Engineer: What surface does this minibinder cover on its target, the UPF0102 protein AUK05_03195 from Candidatus Shapirobacteria?

Target: MRIKEENFNKGRYGEKMALEYLLKKGYELIDQNYSIKIPFKGEIDLIMRDKDRLVFVEVKYKYNDRLGVPEEMIDKRKISKIKRVAEIYIVLNKPTEEKFRIDAVCILGDQIKHYQNLY

Starting binder: QENEERMKRLIKRIEMVLRLFREVREEARKGGSNSEEAIEMFETLKKILEQLMEELKKLKEKQ

In silico complex, binder last:
Amino acid sequence: MRIKEENFNKGRYGEKMALEYLLKKGYELIDQNYSIKIPFKGEIDLIMRDKDRLVFVEVKYKYNDRLGVPEEMIDKRKISKIKRVAEIYIVLNKPTEEKFRIDAVCILGDQIKHYQNLY
Amino acid sequence: QENEERMKRLIKRIEMVLRLFREVREEARKGGSNSEEAIEMFETLKKILEQLMEELKKLKEKQ
């Protein structure tokens, strides 16, 4: 029984599912769990490439819908913060992609929904 | 025209760099636990800004 690892890695489980889903859609992985401390604390779950576009992905996972659906965890404040972190990533890494977007992958149990262009 | 679009994107990126430069400079001046990382990022941003300004100069010379 893998009780301790499963409990510790539930957030990682959702990210793994989202990554596998996006890879199957033909996206390429650029980075995972990108974080900054300066000028503020922020993070991005997945940074992917879809053709010539950089895709910054927020992953939301819920085991079931007892406390609402994962889409309810995505609001304007969170998207705005993700956008700011993405802009900092672009400044510091000068990626070759000229366009970017912000997506969310919402997972409820085994059900995956991919929301594109949230910003 | 393509050069106008490149110049607009370049100016927008310079503005993003300048905004970040000011924020990071403020963190570096505080002297807290993040000050060494802020100083390193500040120096990195100076180099990036110099490169972007040189690119802008070259685009203006083509006009």

Analyst: The binder's two helices cover a target helix carrying R84, E87, I88, I90, V91 and L92, plus loops around I38 and P39 and from K94 to E98. All structures and binding effects here are computed, not measured.

Engineer: Binder R9 forms a salt bridge with target E98. What does R9K do?

Analyst: Predicted binding is unchanged. Lysine keeps both the positive charge and the bridge.

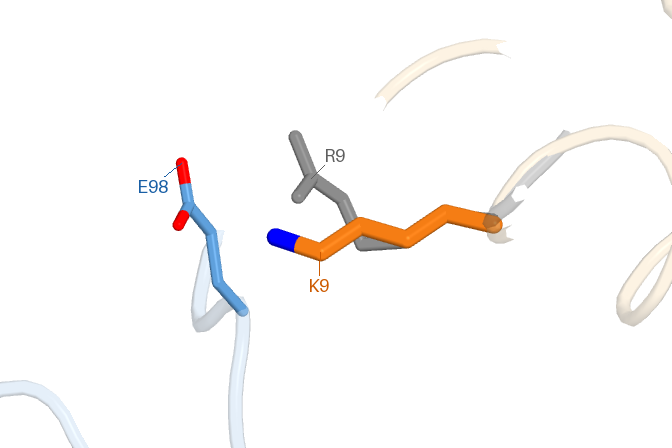
R9K beside target E98, with the old side chain gray, the new one orange and target residues blue. The close-ups each come from a single predicted structure, whose polar contacts are dashed; the text follows the consensus of the predictions, so the two can differ.

Engineer: What about E27Q/E37V? Binder E27 rests on target I38 and P39, while E37 grazes target K37 and I38.

Analyst: Predicted binding stays level, although Q27 hydrogen-bonds to the P39 backbone and V37 settles against I38.

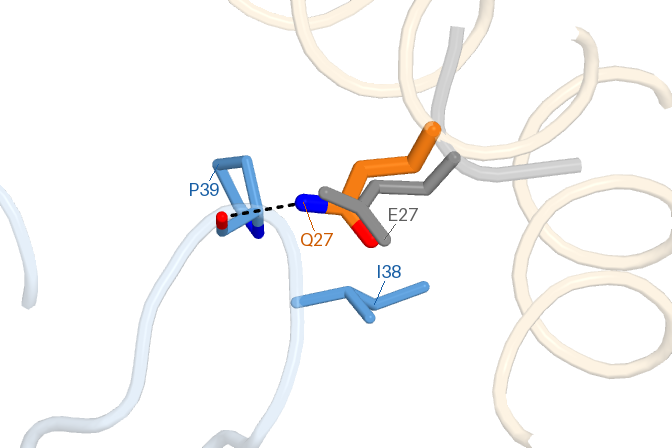
E27Q with target I38 and P39.

Engineer: Binder R19 lies against target R84, another positive charge. And R19D?

Analyst: It makes no real difference to predicted binding. The like-charge pairing goes, but the short aspartate hardly reaches R84.

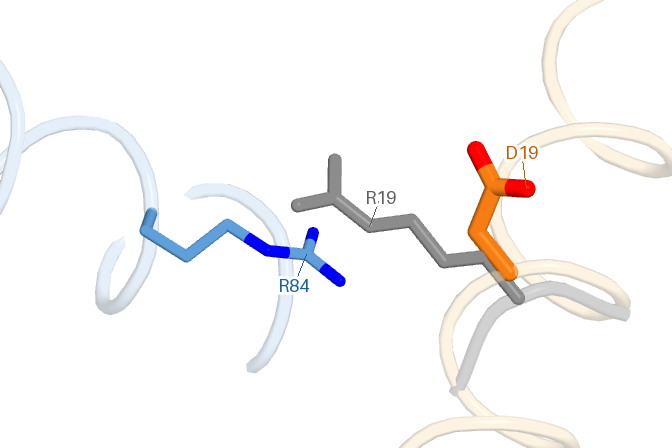
R19D with target R84.

Engineer: Take E23D/N34D. Binder E23 touches target P39 and bridges to R84; N34, in the binder's loop, touches target I38.

Analyst: Predicted binding holds steady. The aspartates preserve those contacts, and binder R19 switches to a salt bridge with target E87.

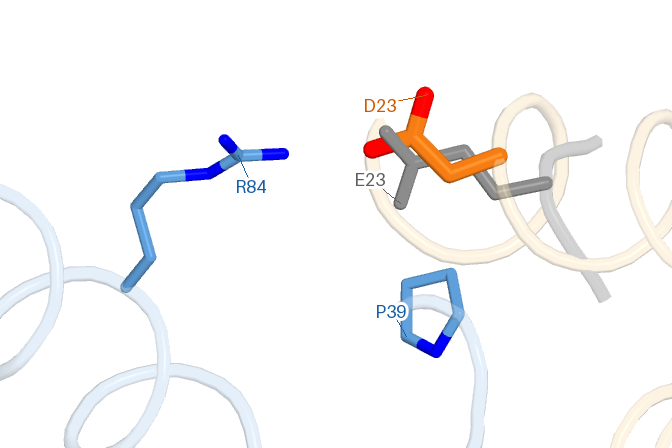
E23D with target P39 and R84.

Engineer: Q1N changes the binder's first residue, which has no lasting target contact. Any effect?

Analyst: None of note on predicted binding. Asparagine finds no partner either.

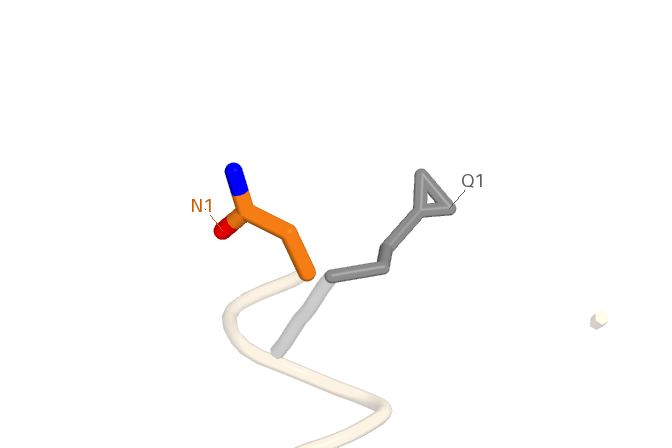
Q1N, with no target residue close enough to draw.

Engineer: How does E23L fare, replacing the glutamate that meets target P39 and R84?

Analyst: Predicted binding is similar. Leucine keeps the P39 contact without the salt bridge, so that bridge seems dispensable.

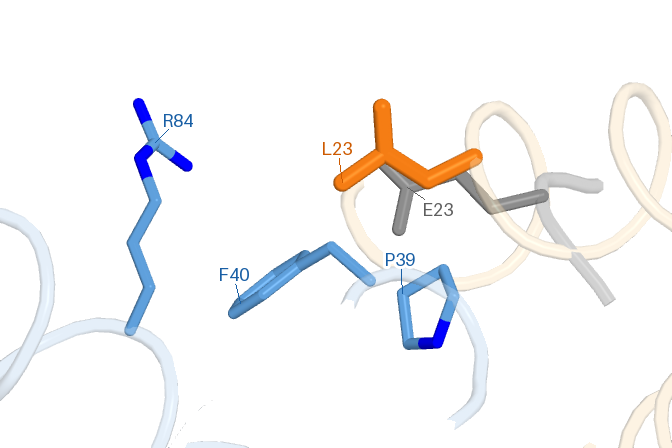
E23L with target P39, F40 and R84.

Engineer: And E27L, where binder glutamate lies on target I38 and P39?

Analyst: The mutant matches the reference in predicted binding. Leucine covers the same residues, and its nonpolar character brings no evident benefit.

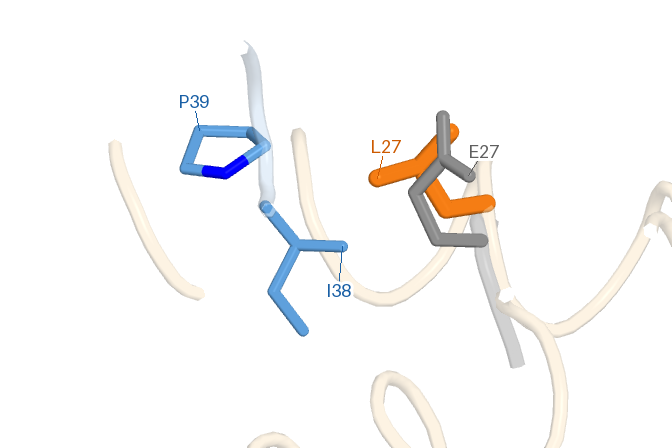
E27L with target I38 and P39.

Engineer: A38, in the binder's second helix, touches target I38. What comes of A38L?

Analyst: Predicted binding is stronger, and this becomes the reference. Leucine also contacts I38, probably burying more nonpolar surface than alanine can. Binder R13, R19 and V24 gain contacts with target I90, E87 and P39 respectively, but E23D/N34D produces those too without benefit.

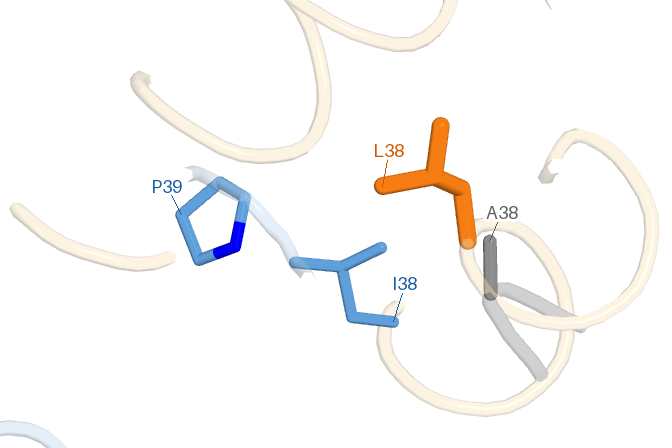
A38L with target I38 and P39.

Engineer: One helical turn along, binder M41 now touches only target I38. What about M41F?

Analyst: This gives stronger predicted binding and is carried forward. Phenylalanine contacts target I38, P39 and L92, while binder L38 gains P39. The broad, rigid ring plausibly fills the space between the target's loop and helix better than flexible methionine.

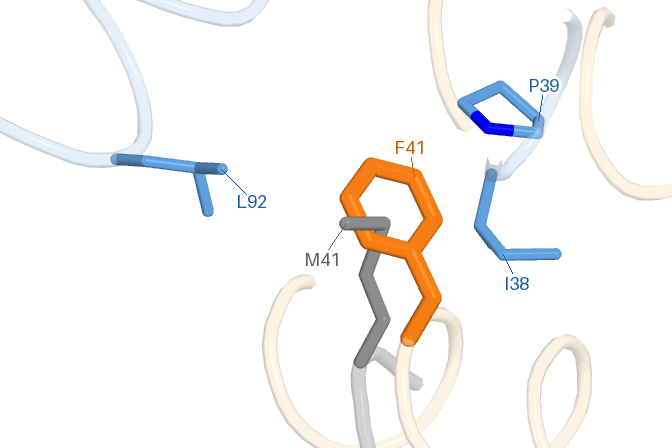
M41F with target I38, P39 and L92.

Engineer: Consider E5R/R9V. Binder E5 has no stable contact, and R9 lies against target E98, forming a salt bridge.

Analyst: Predicted binding is stronger, so both mutations join the reference. R5 takes over the bridge, and V9 rests against E98. Removing a negative charge near that glutamate may help, but neither mutation appears alone, so the credit cannot be divided.

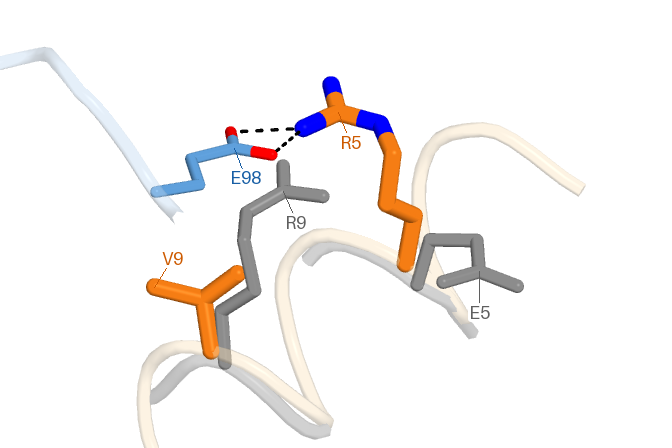
E5R/R9V with target E98.

Engineer: What happens with V17T/T44Q? Binder V17 sits on target V91, and T44 only brushes target L92.

Analyst: Weaker predicted binding results. Both positions keep their contacts, but binder M16 and L20 lose V91. Threonine's polar hydroxyl may suit that nonpolar spot poorly, though this pair cannot isolate the cause.

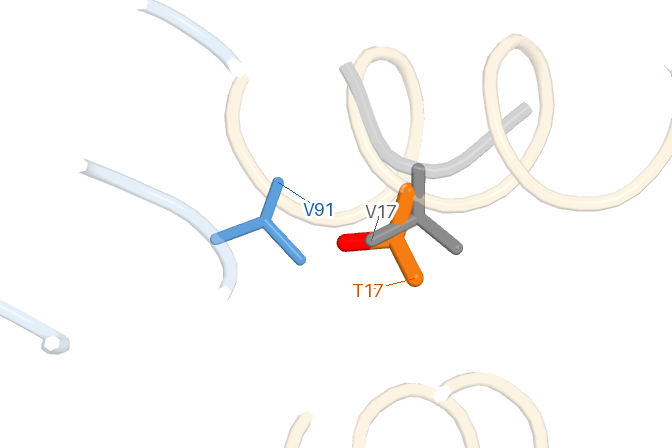
V17T with target V91.

Engineer: And E23S/K57R? Binder E23 now touches target P39 and F40 and bridges to R84; K57 has no steady partner.

Analyst: Predicted binding is comparable. Serine retains P39 and hydrogen-bonds to R84, while R57 stays unengaged.

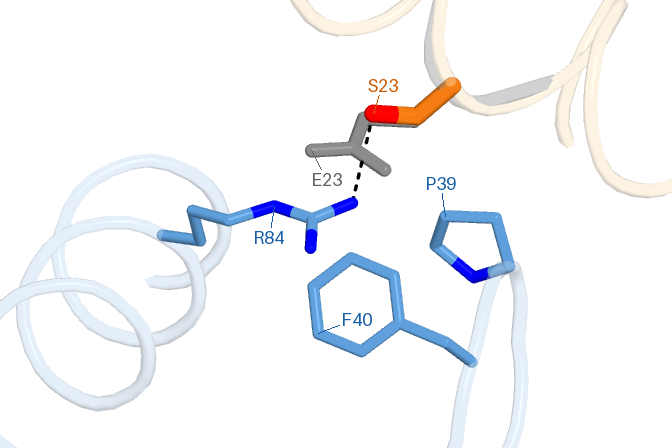
E23S with target P39, F40 and R84.

Engineer: What does V17T do alone, at the binder valine lying on target V91?

Analyst: Predicted binding is weaker, so T44Q is not needed for a loss. Threonine still touches V91, but binder M16 loses target V91 and F100. As threonine and valine are similar in shape, the likely cost is a hydroxyl placed against hydrocarbon.

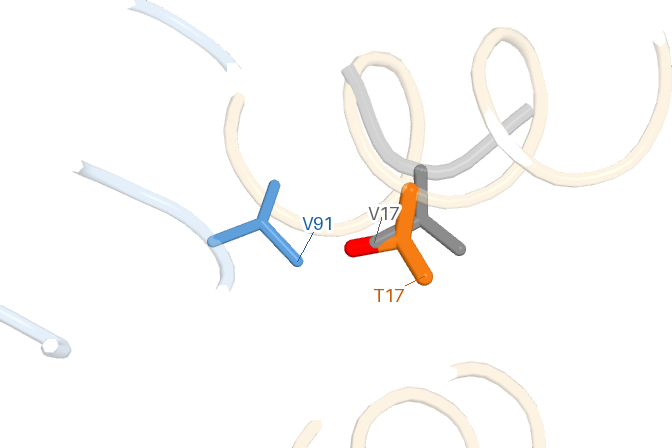
V17T with target V91.

Engineer: Binder I11 makes no consistent target contact. Does I11R matter?

Analyst: Predicted binding is essentially the same. The arginine also stays clear of the target.

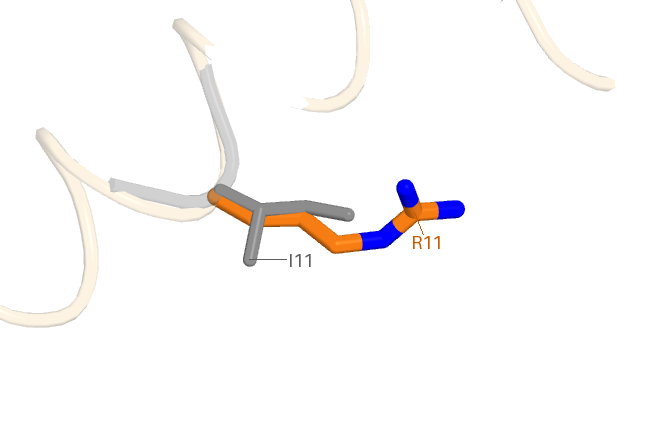
I11R, with no target residue near enough to show.

Engineer: How about E15G, at another binder position without a steady contact?

Analyst: There is no appreciable shift in predicted binding. Glycine adds no contact, and its tendency to loosen helices carries no visible penalty here.

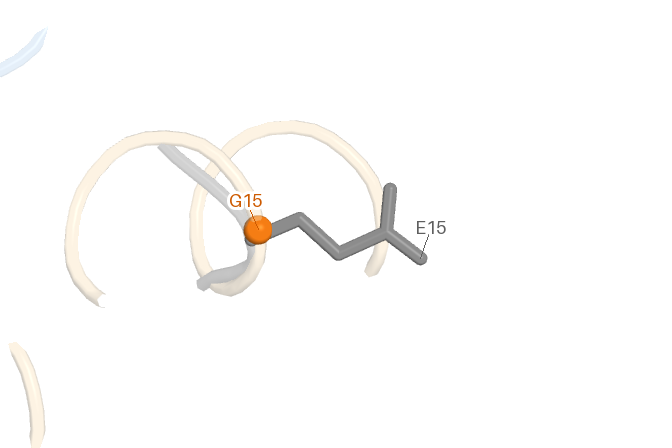
E15G, with no target residue within drawing range.

Engineer: Binder R13 lies along target I90 and P95 and hydrogen-bonds to the backbone of P95 and E97. What follows from R13H?

Analyst: Predicted binding becomes weaker. Histidine keeps only I90. It probably lacks the reach to serve the loop's backbone oxygens as arginine's long, hydrogen-donating side chain does.

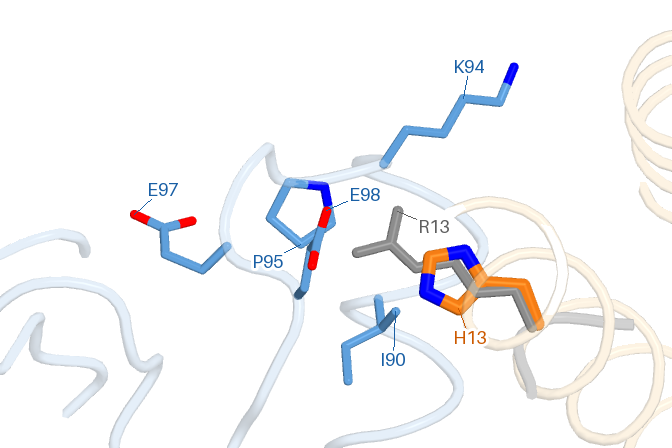
R13H with target I90, K94, P95, E97 and E98.

Engineer: Take L20E/E23I. Binder L20 rests on target I88 and V91, and E23 meets target P39, F40 and R84.

Analyst: Predicted binding is far weaker. E20 keeps I88, loses V91 and brings a negative charge near target E87; I23 keeps only P39. Since position 23 tolerates other replacements, I suspect the charge on a hydrophobic patch, though neither mutation is isolated.

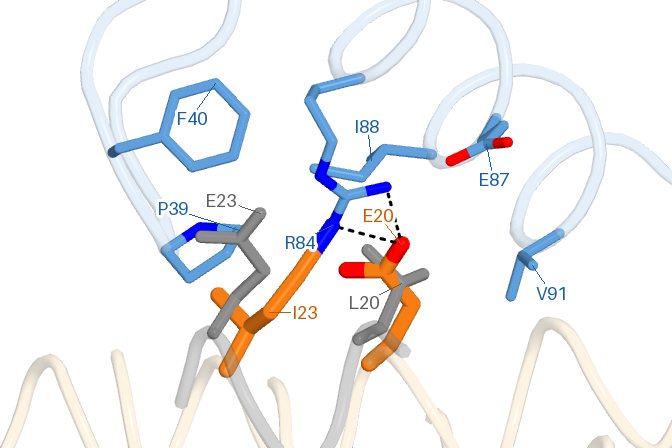
L20E/E23I with target P39, F40, R84, E87, I88 and V91.

Engineer: What about E23S/Q51E? Besides binder E23's contacts with target P39, F40 and R84, this involves Q51's hydrogen bond to target K94.

Analyst: Predicted binding stays about even. S23 hydrogen-bonds to R84, and E51 forms a salt bridge with K94, without net gain.

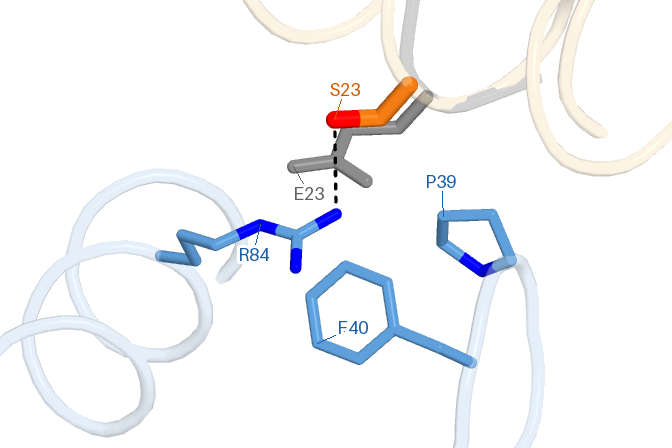
E23S with target P39, F40 and R84.

Engineer: And L38A/I48V? Binder L38 lies on target P39, and I48 on target V91.

Analyst: The mutant has much weaker predicted binding. A38 only skims target I38, while V48 still touches V91. Lost nonpolar bulk is the likely reason. That fits the earlier gain from A38L, although I48V may contribute.

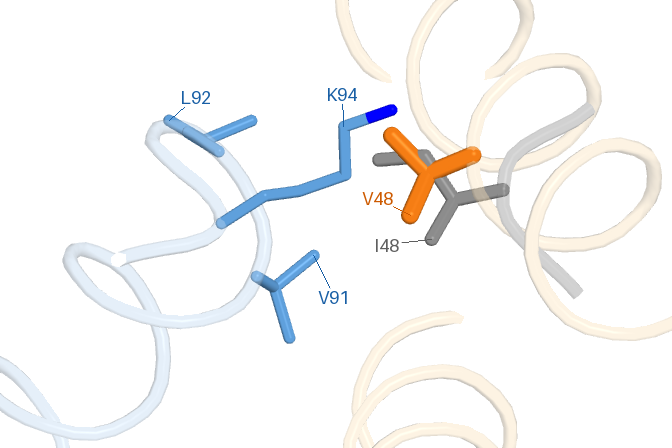
I48V with target V91, L92 and K94.

Engineer: Which design comes out best, and what does this target want?

Analyst: The best carries E5R/R9V/A38L/M41F. Its predicted binding is far stronger than the starting binder's, with a confidently modelled interface.

Final binder: QENERRMKVLIKRIEMVLRLFREVREEARKGGSNSEELIEFFETLKKILEQLMEELKKLKEKQ

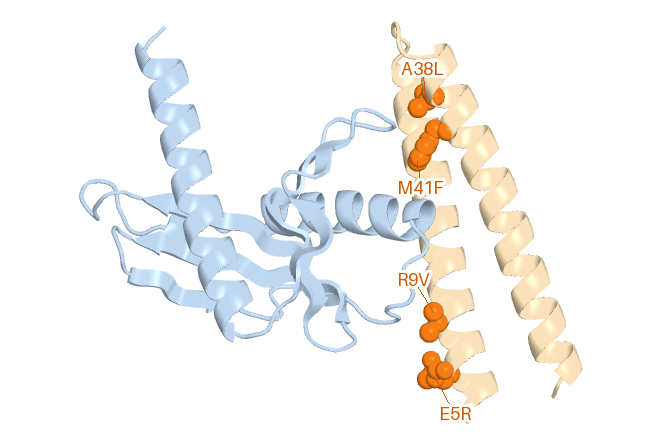
The final complex, with the target pale blue, the binder pale orange and side chains that differ from the start as orange spheres.

Analyst: The predictions favor bulky nonpolar side chains, binder L38 and F41, against the target patch of I38, P39 and L92. Around target I88 and V91, they favor keeping binder V17 and probably L20 hydrophobic; M16 and I48 also cover V91, though their own contributions are unresolved. Toward the target's loop from P95 to E98, they favor R13 for backbone hydrogen bonds and the R5/V9 pair beside E98.

Binder positions 23 and 27 appear permissive, and the salt bridges to target R84 and K94 seem to add little. The changes to avoid, by these predictions, are a polar residue at 17, histidine at 13 and, with less certainty about the individual cause, a negative charge at 20 or smaller side chains at 38 and 48.